Editing a nanobody against a MoaD/ThiS family protein

The starting design is a 120-residue nanobody that sits against a MoaD/ThiS family protein from Chloroflexota, using all three CDR loops and part of its framework.

Target: MRPKVKFILAGLLSKYAQGRREVEIEGGLTVERALEVLGIPSPMVGIVLVNGVQVTKDYFLQGDEVVKLVPLIGGG

Starting nanobody: QVQLQESGGGLVQPGGSLRLSCAASGSISSNNNMGWYRQTPGNQRELVATIYADGGRYYADSLKGRFTISRENAENTVYLQMNSLKPEDTAIYYCKYSEIDGSGILNAYWGQGTQVTVSS

Predicted structure:
């Protein structure tokens, strides 16, 4: 059984996850792939923090991480 | 457990239209997201459109105004209306269903895909 990754959805991103601020998925994937699984459009995400540290969307999530997603506001 | 059945793909001339359907069956949540992704050989799967549980919709910018996603709630069926088709729209189109359970865990399911070919 793979450990879960917890996503914290800042701002309006929760609308993509049925209004939930927190959602979990199975680890073993990149942040970009996780966004696909979550149904969160990658262009809507501006900043990714893994355990408080900013990373790129290529960052590989093993499981048990806490990932904060901050929306890209403006610029679009 | 959720099963997805796509239909409506095929061969069409540039400028033509197709309507894709995806019917979800099994243990269907009343709160779910459904959408369409597409993939060409050698490339990563890309988002086309999603309709969310609250009725909101998202479309990839590259598809501006040509595609419309809709849903029939009573039938757990989502549609993708594709107008003004171009050769670059040629791809396998996959239906996706997802739901978040009471514990906050997201479960995602994918269809087998339907081929859309736009031949000049």
């Amino acid at each position: 059984m793979r450990p879960k990754v917890k996503f914290i959805l800042a701002g309006l991103l929760s609308k993509y996850a049925q209004g939930r601020r927190e959602v979990e998925i199975e680890g073993g994937l990149t942040v970009e792939r996780a966004l696909e699984v979550l149904g969160i459009p990658s262009p809507m995400v501006g900043i990714v923090l893994v355990n408080g540290v900013q990373v790129t969307k290529d960052y590989f999530l093993q499981g048990d991480e806490v990932v904060k997603l901050v929306p890209l506001i403006g610029g679009g | 457990q959720v099963q997805l059945q796509e239909s409506g793909g095929g061969l069409v001339q540039p400028g033509g239209s197709l309507r894709l359907s995806c019917a979800a069956s099994g243990s269907i949540s009343s709160n779910n997201n459904m959408g369409w992704y597409r993939q060409t050989p050698g490339n990563q799967r890309e988002l086309v459109a999603t309709i969310y549980a609250d009725g909101g919709r998202y479309y990839a910018d590259s598809l501006k105004g040509r595609f419309t996603i809709s849903r029939e709630n009573a039938e757990n069926t989502v549609y993708l209306q594709m107008n003004s088709l171009k050769p670059e729209d040629t791809a396998i189109y996959y239906c996706k269903y997802s739901e978040i359970d009471g514990s906050g865990i997201l479960n995602a399911y994918w269809g087998q895909g339907t081929q859309v070919t736009v031949s000049s």

Numbering is sequential along each chain, not an antibody scheme, and residues are the nanobody's unless assigned to the target. In CDR3, Gly104 and Leu106 pair backbone to backbone with target Glu24 on a strand, while Ile100 rests near target Arg20. In CDR2, Tyr52 meets target Tyr16, and Tyr58 lies against target Pro41 and Met44. Framework residues Tyr37, Arg45 and Trp110 gather around target Glu36.

All structures and outcomes here are computed, not measured, with each design judged at its predicted interface. Each mutant is made from the best design so far, called the template.

1. Problem: What does changing tyrosine 52 to asparagine do? Solution: It is predicted to be very harmful. Tyr52 lies against target Tyr16 and hydrogen-bonds to the backbone of target Gly39, whereas the mutant cannot be placed reliably. Asparagine probably lacks the reach and flat surface for both jobs.

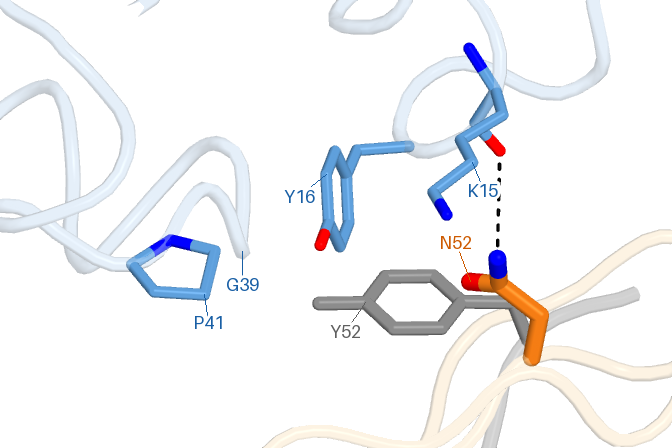
Tyrosine 52 to asparagine, with the old side chain gray, the new one orange, and target Lys15, Tyr16, Gly39 and Pro41 blue. Throughout, dashed lines are the polar contacts of just the one model drawn; the text follows the consensus of the predictions, so the two can differ.

2. Problem: What about isoleucine 28 to valine with asparagine 31 to lysine? Solution: This mutant outperforms the template in silico and replaces it. Position 28 makes no lasting target contact either way, and Lys31 keeps the backbone hydrogen bond to target Gln18. These contacts do not explain the gain.

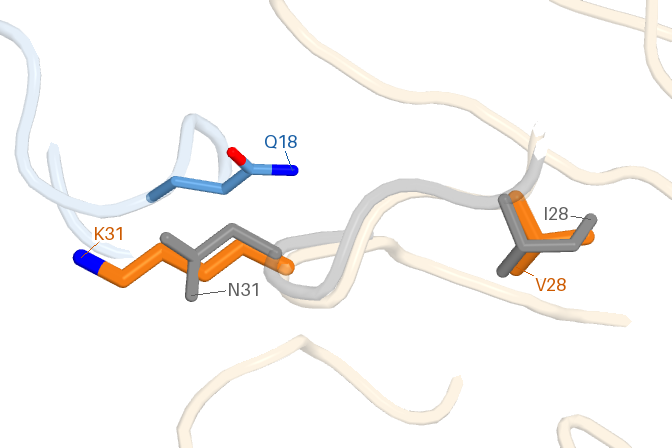
Asparagine 31 to lysine and isoleucine 28 to valine, with target Gln18.

3. Problem: How does tyrosine 52 to lysine fare with glycine 104 to valine? Solution: The pair is expected to reduce affinity sharply. No dependable binding arrangement emerges. Both the ring against target Tyr16 and the glycine paired with target Glu24 are replaced, so either edit could be responsible.

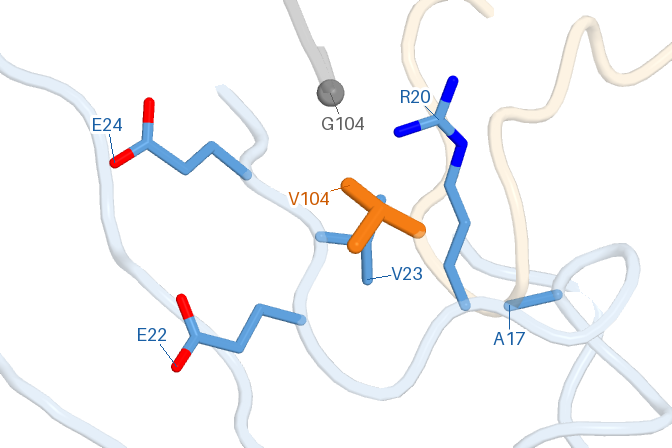
Glycine 104 to valine, overlaid on the template's pose near target Arg20, Val23 and Glu24.

4. Problem: What follows from asparagine 107 to serine? Solution: The edit is predicted to be helpful and joins the template. Neither side chain holds a contact with the target, and Ile100 loses its packing against target Val23. The contacts leave this improvement unexplained.

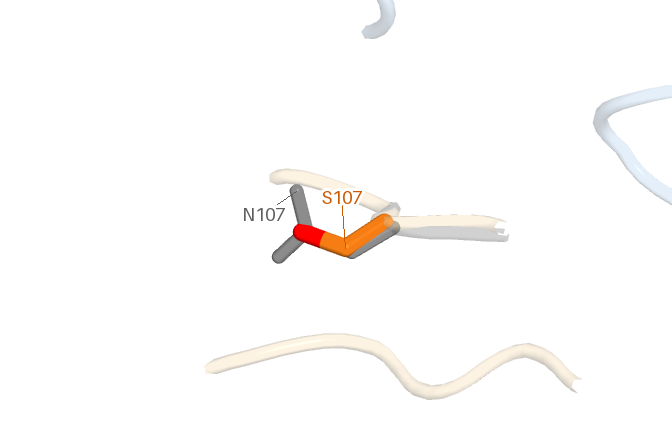
Asparagine 107 to serine, with no target residue close enough to draw.

5. Problem: What if we change lysine 31 to aspartate and glycine 104 to glutamate? Solution: The mutant underperforms badly in silico. The old residues bond through their backbones to target Gln18 and Glu24, but the mutant's placement is uncertain. Added bulk or negative charge near target Glu24 may be to blame, though the edits are not separated.

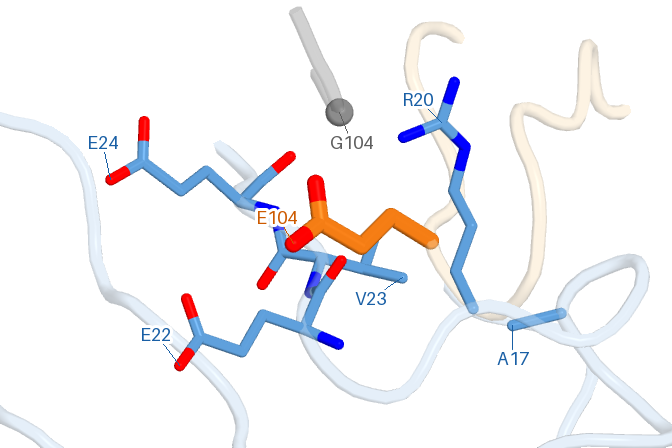
Glycine 104 to glutamate, overlaid on the template's pose near target Arg20, Glu22 and Glu24.

6. Problem: What comes of isoleucine 105 to asparagine plus leucine 106 to histidine? Solution: Together they are predicted to be very harmful. Asn105 trades packing for a hydrogen bond to target Lys4. His106 bonds to the backbone of target Val37 but loses target Val23. Elsewhere, the Arg45 salt bridge to target Glu36 and the Lys31 bond to target Gln18 disappear. The new hydrogen bonds probably cannot repay the cost of burying polar groups against a greasy surface.

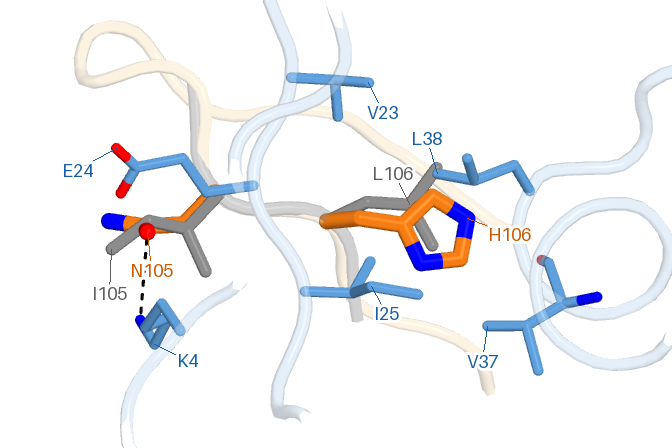
Leucine 106 to histidine and isoleucine 105 to asparagine, with target Lys4, Val23, Ile25, Val37 and Leu38.

7. Problem: How do glycine 102 to serine, isoleucine 105 to leucine and leucine 106 to isoleucine work together? Solution: They are expected to enhance affinity, and all three enter the template. Position 102 still only grazes target Arg20. Leu105 adds target Glu24 and Ile25 to the existing contact with target Lys4, while Ile106 gives up target Ile25 but keeps target Val23, Val37 and Leu38. Ala108 replaces Lys96 against target Val37, and Asn33 loses its bond to target Tyr16. A better hydrophobic fit is plausible, but no single edit can take the credit.

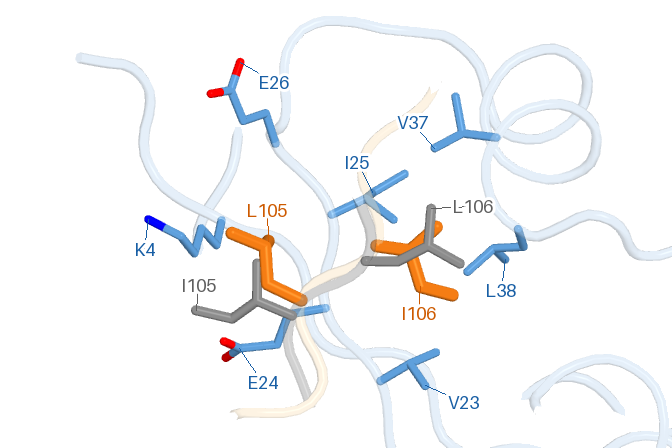
Leucine 106 to isoleucine and isoleucine 105 to leucine, with target Lys4, Val23, Glu24, Ile25, Val37 and Leu38.

8. Problem: What does leucine 105 to asparagine do alone? Solution: It underperforms by a wide margin in silico. Asn105 touches and hydrogen-bonds to target Lys4 but no longer covers target Glu24 and Ile25. Lys96 and Ser102 also gain hydrogen bonds, suggesting that nonpolar coverage here matters more than extra polar contacts.

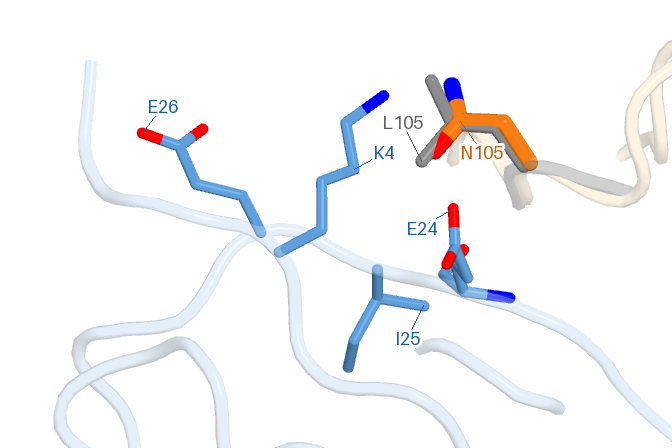
Leucine 105 to asparagine, with target Lys4, Glu24, Ile25 and Glu26.

9. Problem: What about tyrosine 52 to arginine with leucine 105 to glycine? Solution: This is expected to reduce affinity greatly. The edits remove the ring beside target Tyr16 and the side chain lying across the target strand. With no trustworthy model of the complex, their separate effects are unclear.

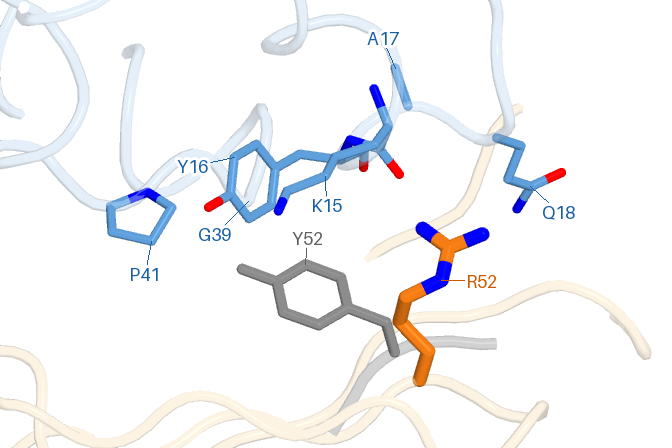
Tyrosine 52 to arginine, overlaid on the template's pose near target Tyr16, Gly39 and Pro41.

10. Problem: How does isoleucine 100 to valine fare? Solution: It is predicted to be very harmful. Val100 still meets target Gln18 and Arg20 but no longer reaches target Ala17. Isoleucine's one extra carbon seems to fill an important space.

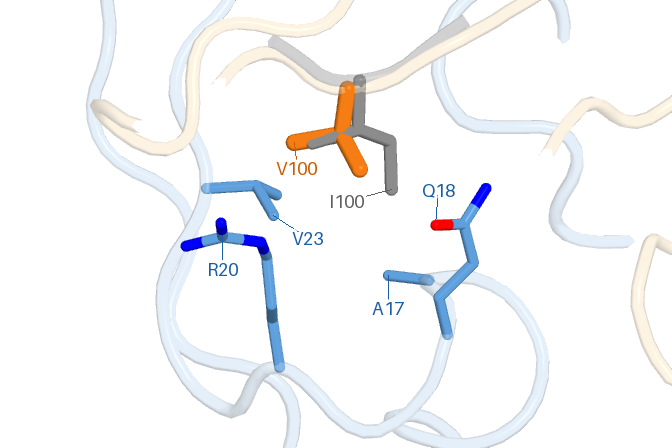
Isoleucine 100 to valine, with target Ala17, Gln18, Arg20 and Val23.

11. Problem: What happens with glycine 104 to isoleucine? Solution: In silico, the mutant underperforms severely. Gly104 pairs with the backbone of target Glu24, and this edit alone leaves the nanobody without a reliable placement. There may be no room for a side chain, or the loop may need glycine's unusual backbone angles. Either would also fit mutants 3 and 5.

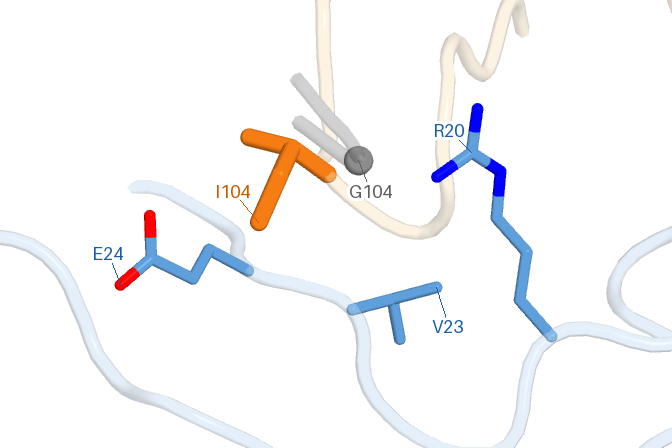
Glycine 104 to isoleucine, overlaid on the template's pose near target Arg20, Val23 and Glu24.

12. Problem: And leucine 105 to methionine? Solution: The edit is predicted to be harmless but no real gain, so the template keeps leucine. Met105 covers target Lys4, Glu24 and Ile25 as before and also reaches target Glu26. Another sizeable nonpolar side chain apparently does the same job.

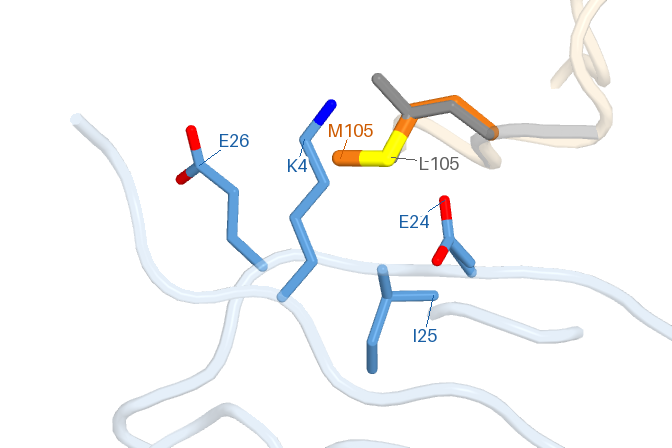
Leucine 105 to methionine, with target Lys4, Glu24, Ile25 and Glu26.

13. Problem: What results from tyrosine 52 to tryptophan, leucine 105 to threonine and alanine 108 to glycine? Solution: The trio is expected to reduce affinity steeply. The old residues touch target Tyr16, Ile25 and Val37, respectively, and the new contacts cannot be assigned with confidence. Tryptophan may be too large, or the two smaller residues may leave gaps.

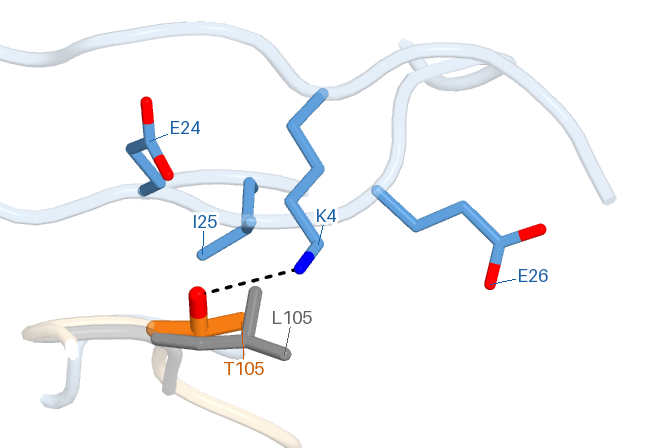
Leucine 105 to threonine, with target Lys4, Glu24, Ile25 and Glu26.

14. Problem: What if we combine tyrosine 52 to serine with aspartate 101 to tyrosine? Solution: The combination is predicted to be very harmful. Ser52 loses hold of target Tyr16 and Gly39, while Tyr101 keeps the backbone bond to target Arg20. The missing ring at 52 is the likelier cause, in line with mutant 1.

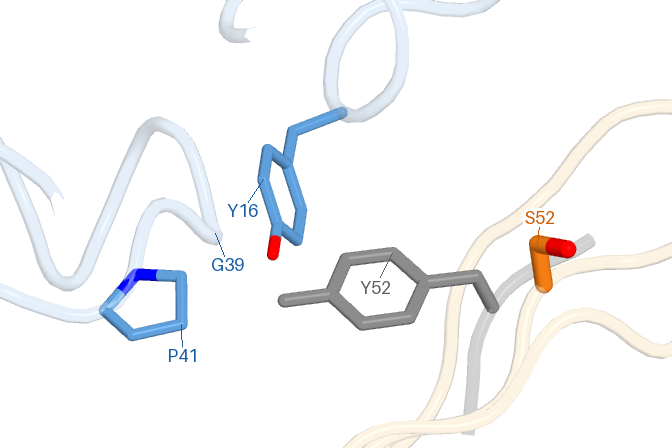
Tyrosine 52 to serine, with target Tyr16, Gly39 and Pro41.

15. Problem: How do tyrosine 52 to arginine, tyrosine 58 to tryptophan and serine 103 to glycine fare? Solution: The mutant underperforms heavily in silico. In the template, Tyr58 covers target Pro41 and Met44 and Ser103 merely brushes target Arg20, but the mutant finds no convincing fit. Losing Tyr52 could be enough, so this says little about the other edits.

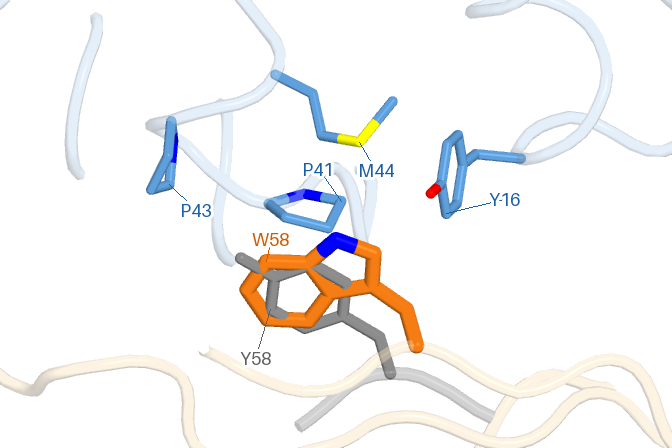
Tyrosine 58 to tryptophan, with target Tyr16, Pro41, Pro43 and Met44.

16. Problem: What about aspartate 101 to serine with isoleucine 106 to leucine? Solution: The pair is expected to reduce affinity. Ser101 keeps the backbone bond to target Arg20, and Leu106 regains target Ile25. Asn33 and Lys96 recover their earlier contacts, while Ala108 leaves target Val37. Losing a negative charge near target Arg20 may matter, as may the shape at 106, but the contacts do not settle it.

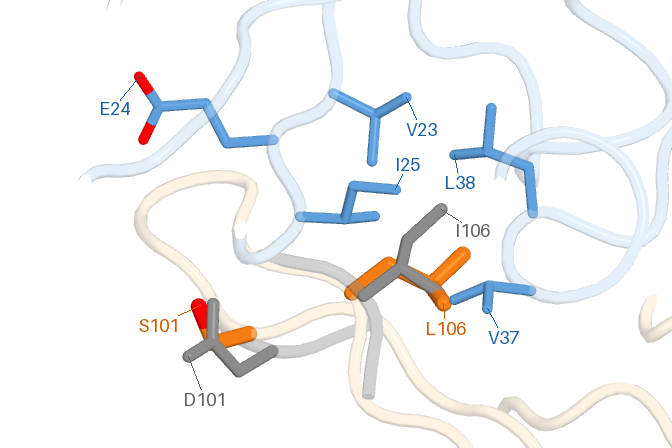
Isoleucine 106 to leucine and aspartate 101 to serine, with target Val23, Glu24, Ile25, Val37 and Leu38.

The best design is mutant 7, which far outperforms the start in silico. It carries Val28, Lys31, Ser102, Leu105, Ile106 and Ser107.

Final nanobody: QVQLQESGGGLVQPGGSLRLSCAASGSVSSKNNMGWYRQTPGNQRELVATIYADGGRYYADSLKGRFTISRENAENTVYLQMNSLKPEDTAIYYCKYSEIDSSGLISAYWGQGTQVTVSS

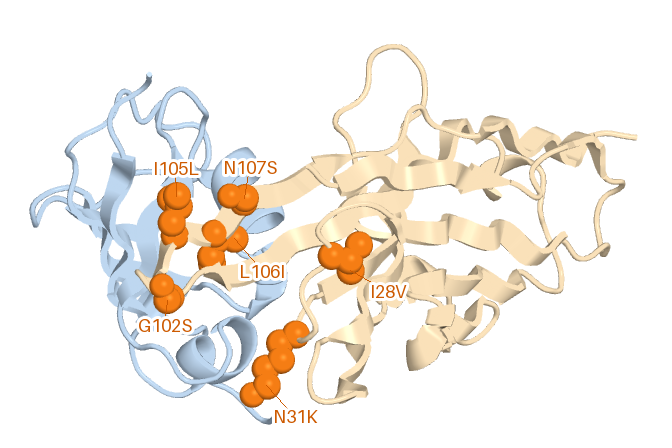
The final complex, with the target pale blue, the nanobody pale orange and side chains that differ from the start as orange spheres.

For this target, the predictions favor a CDR3 that pairs its backbone with target Glu24 and surrounds that pairing with well-fitted nonpolar side chains. That means isoleucine at 100 to reach target Ala17, glycine at 104, leucine or methionine at 105, and an aliphatic residue at 106, isoleucine in the best design, against target Val23, Val37 and Leu38. In CDR2 they favor tyrosine at 52, which supplies both a ring and a hydrogen bond. Tyr58 and the framework contacts around target Glu36 also remain in the final interface, though none is tested alone.

The changes to avoid, by these predictions, are replacing Tyr52, adding bulk at 104, shortening Ile100, and trading nonpolar packing at 105, and probably 106, for hydrogen bonds.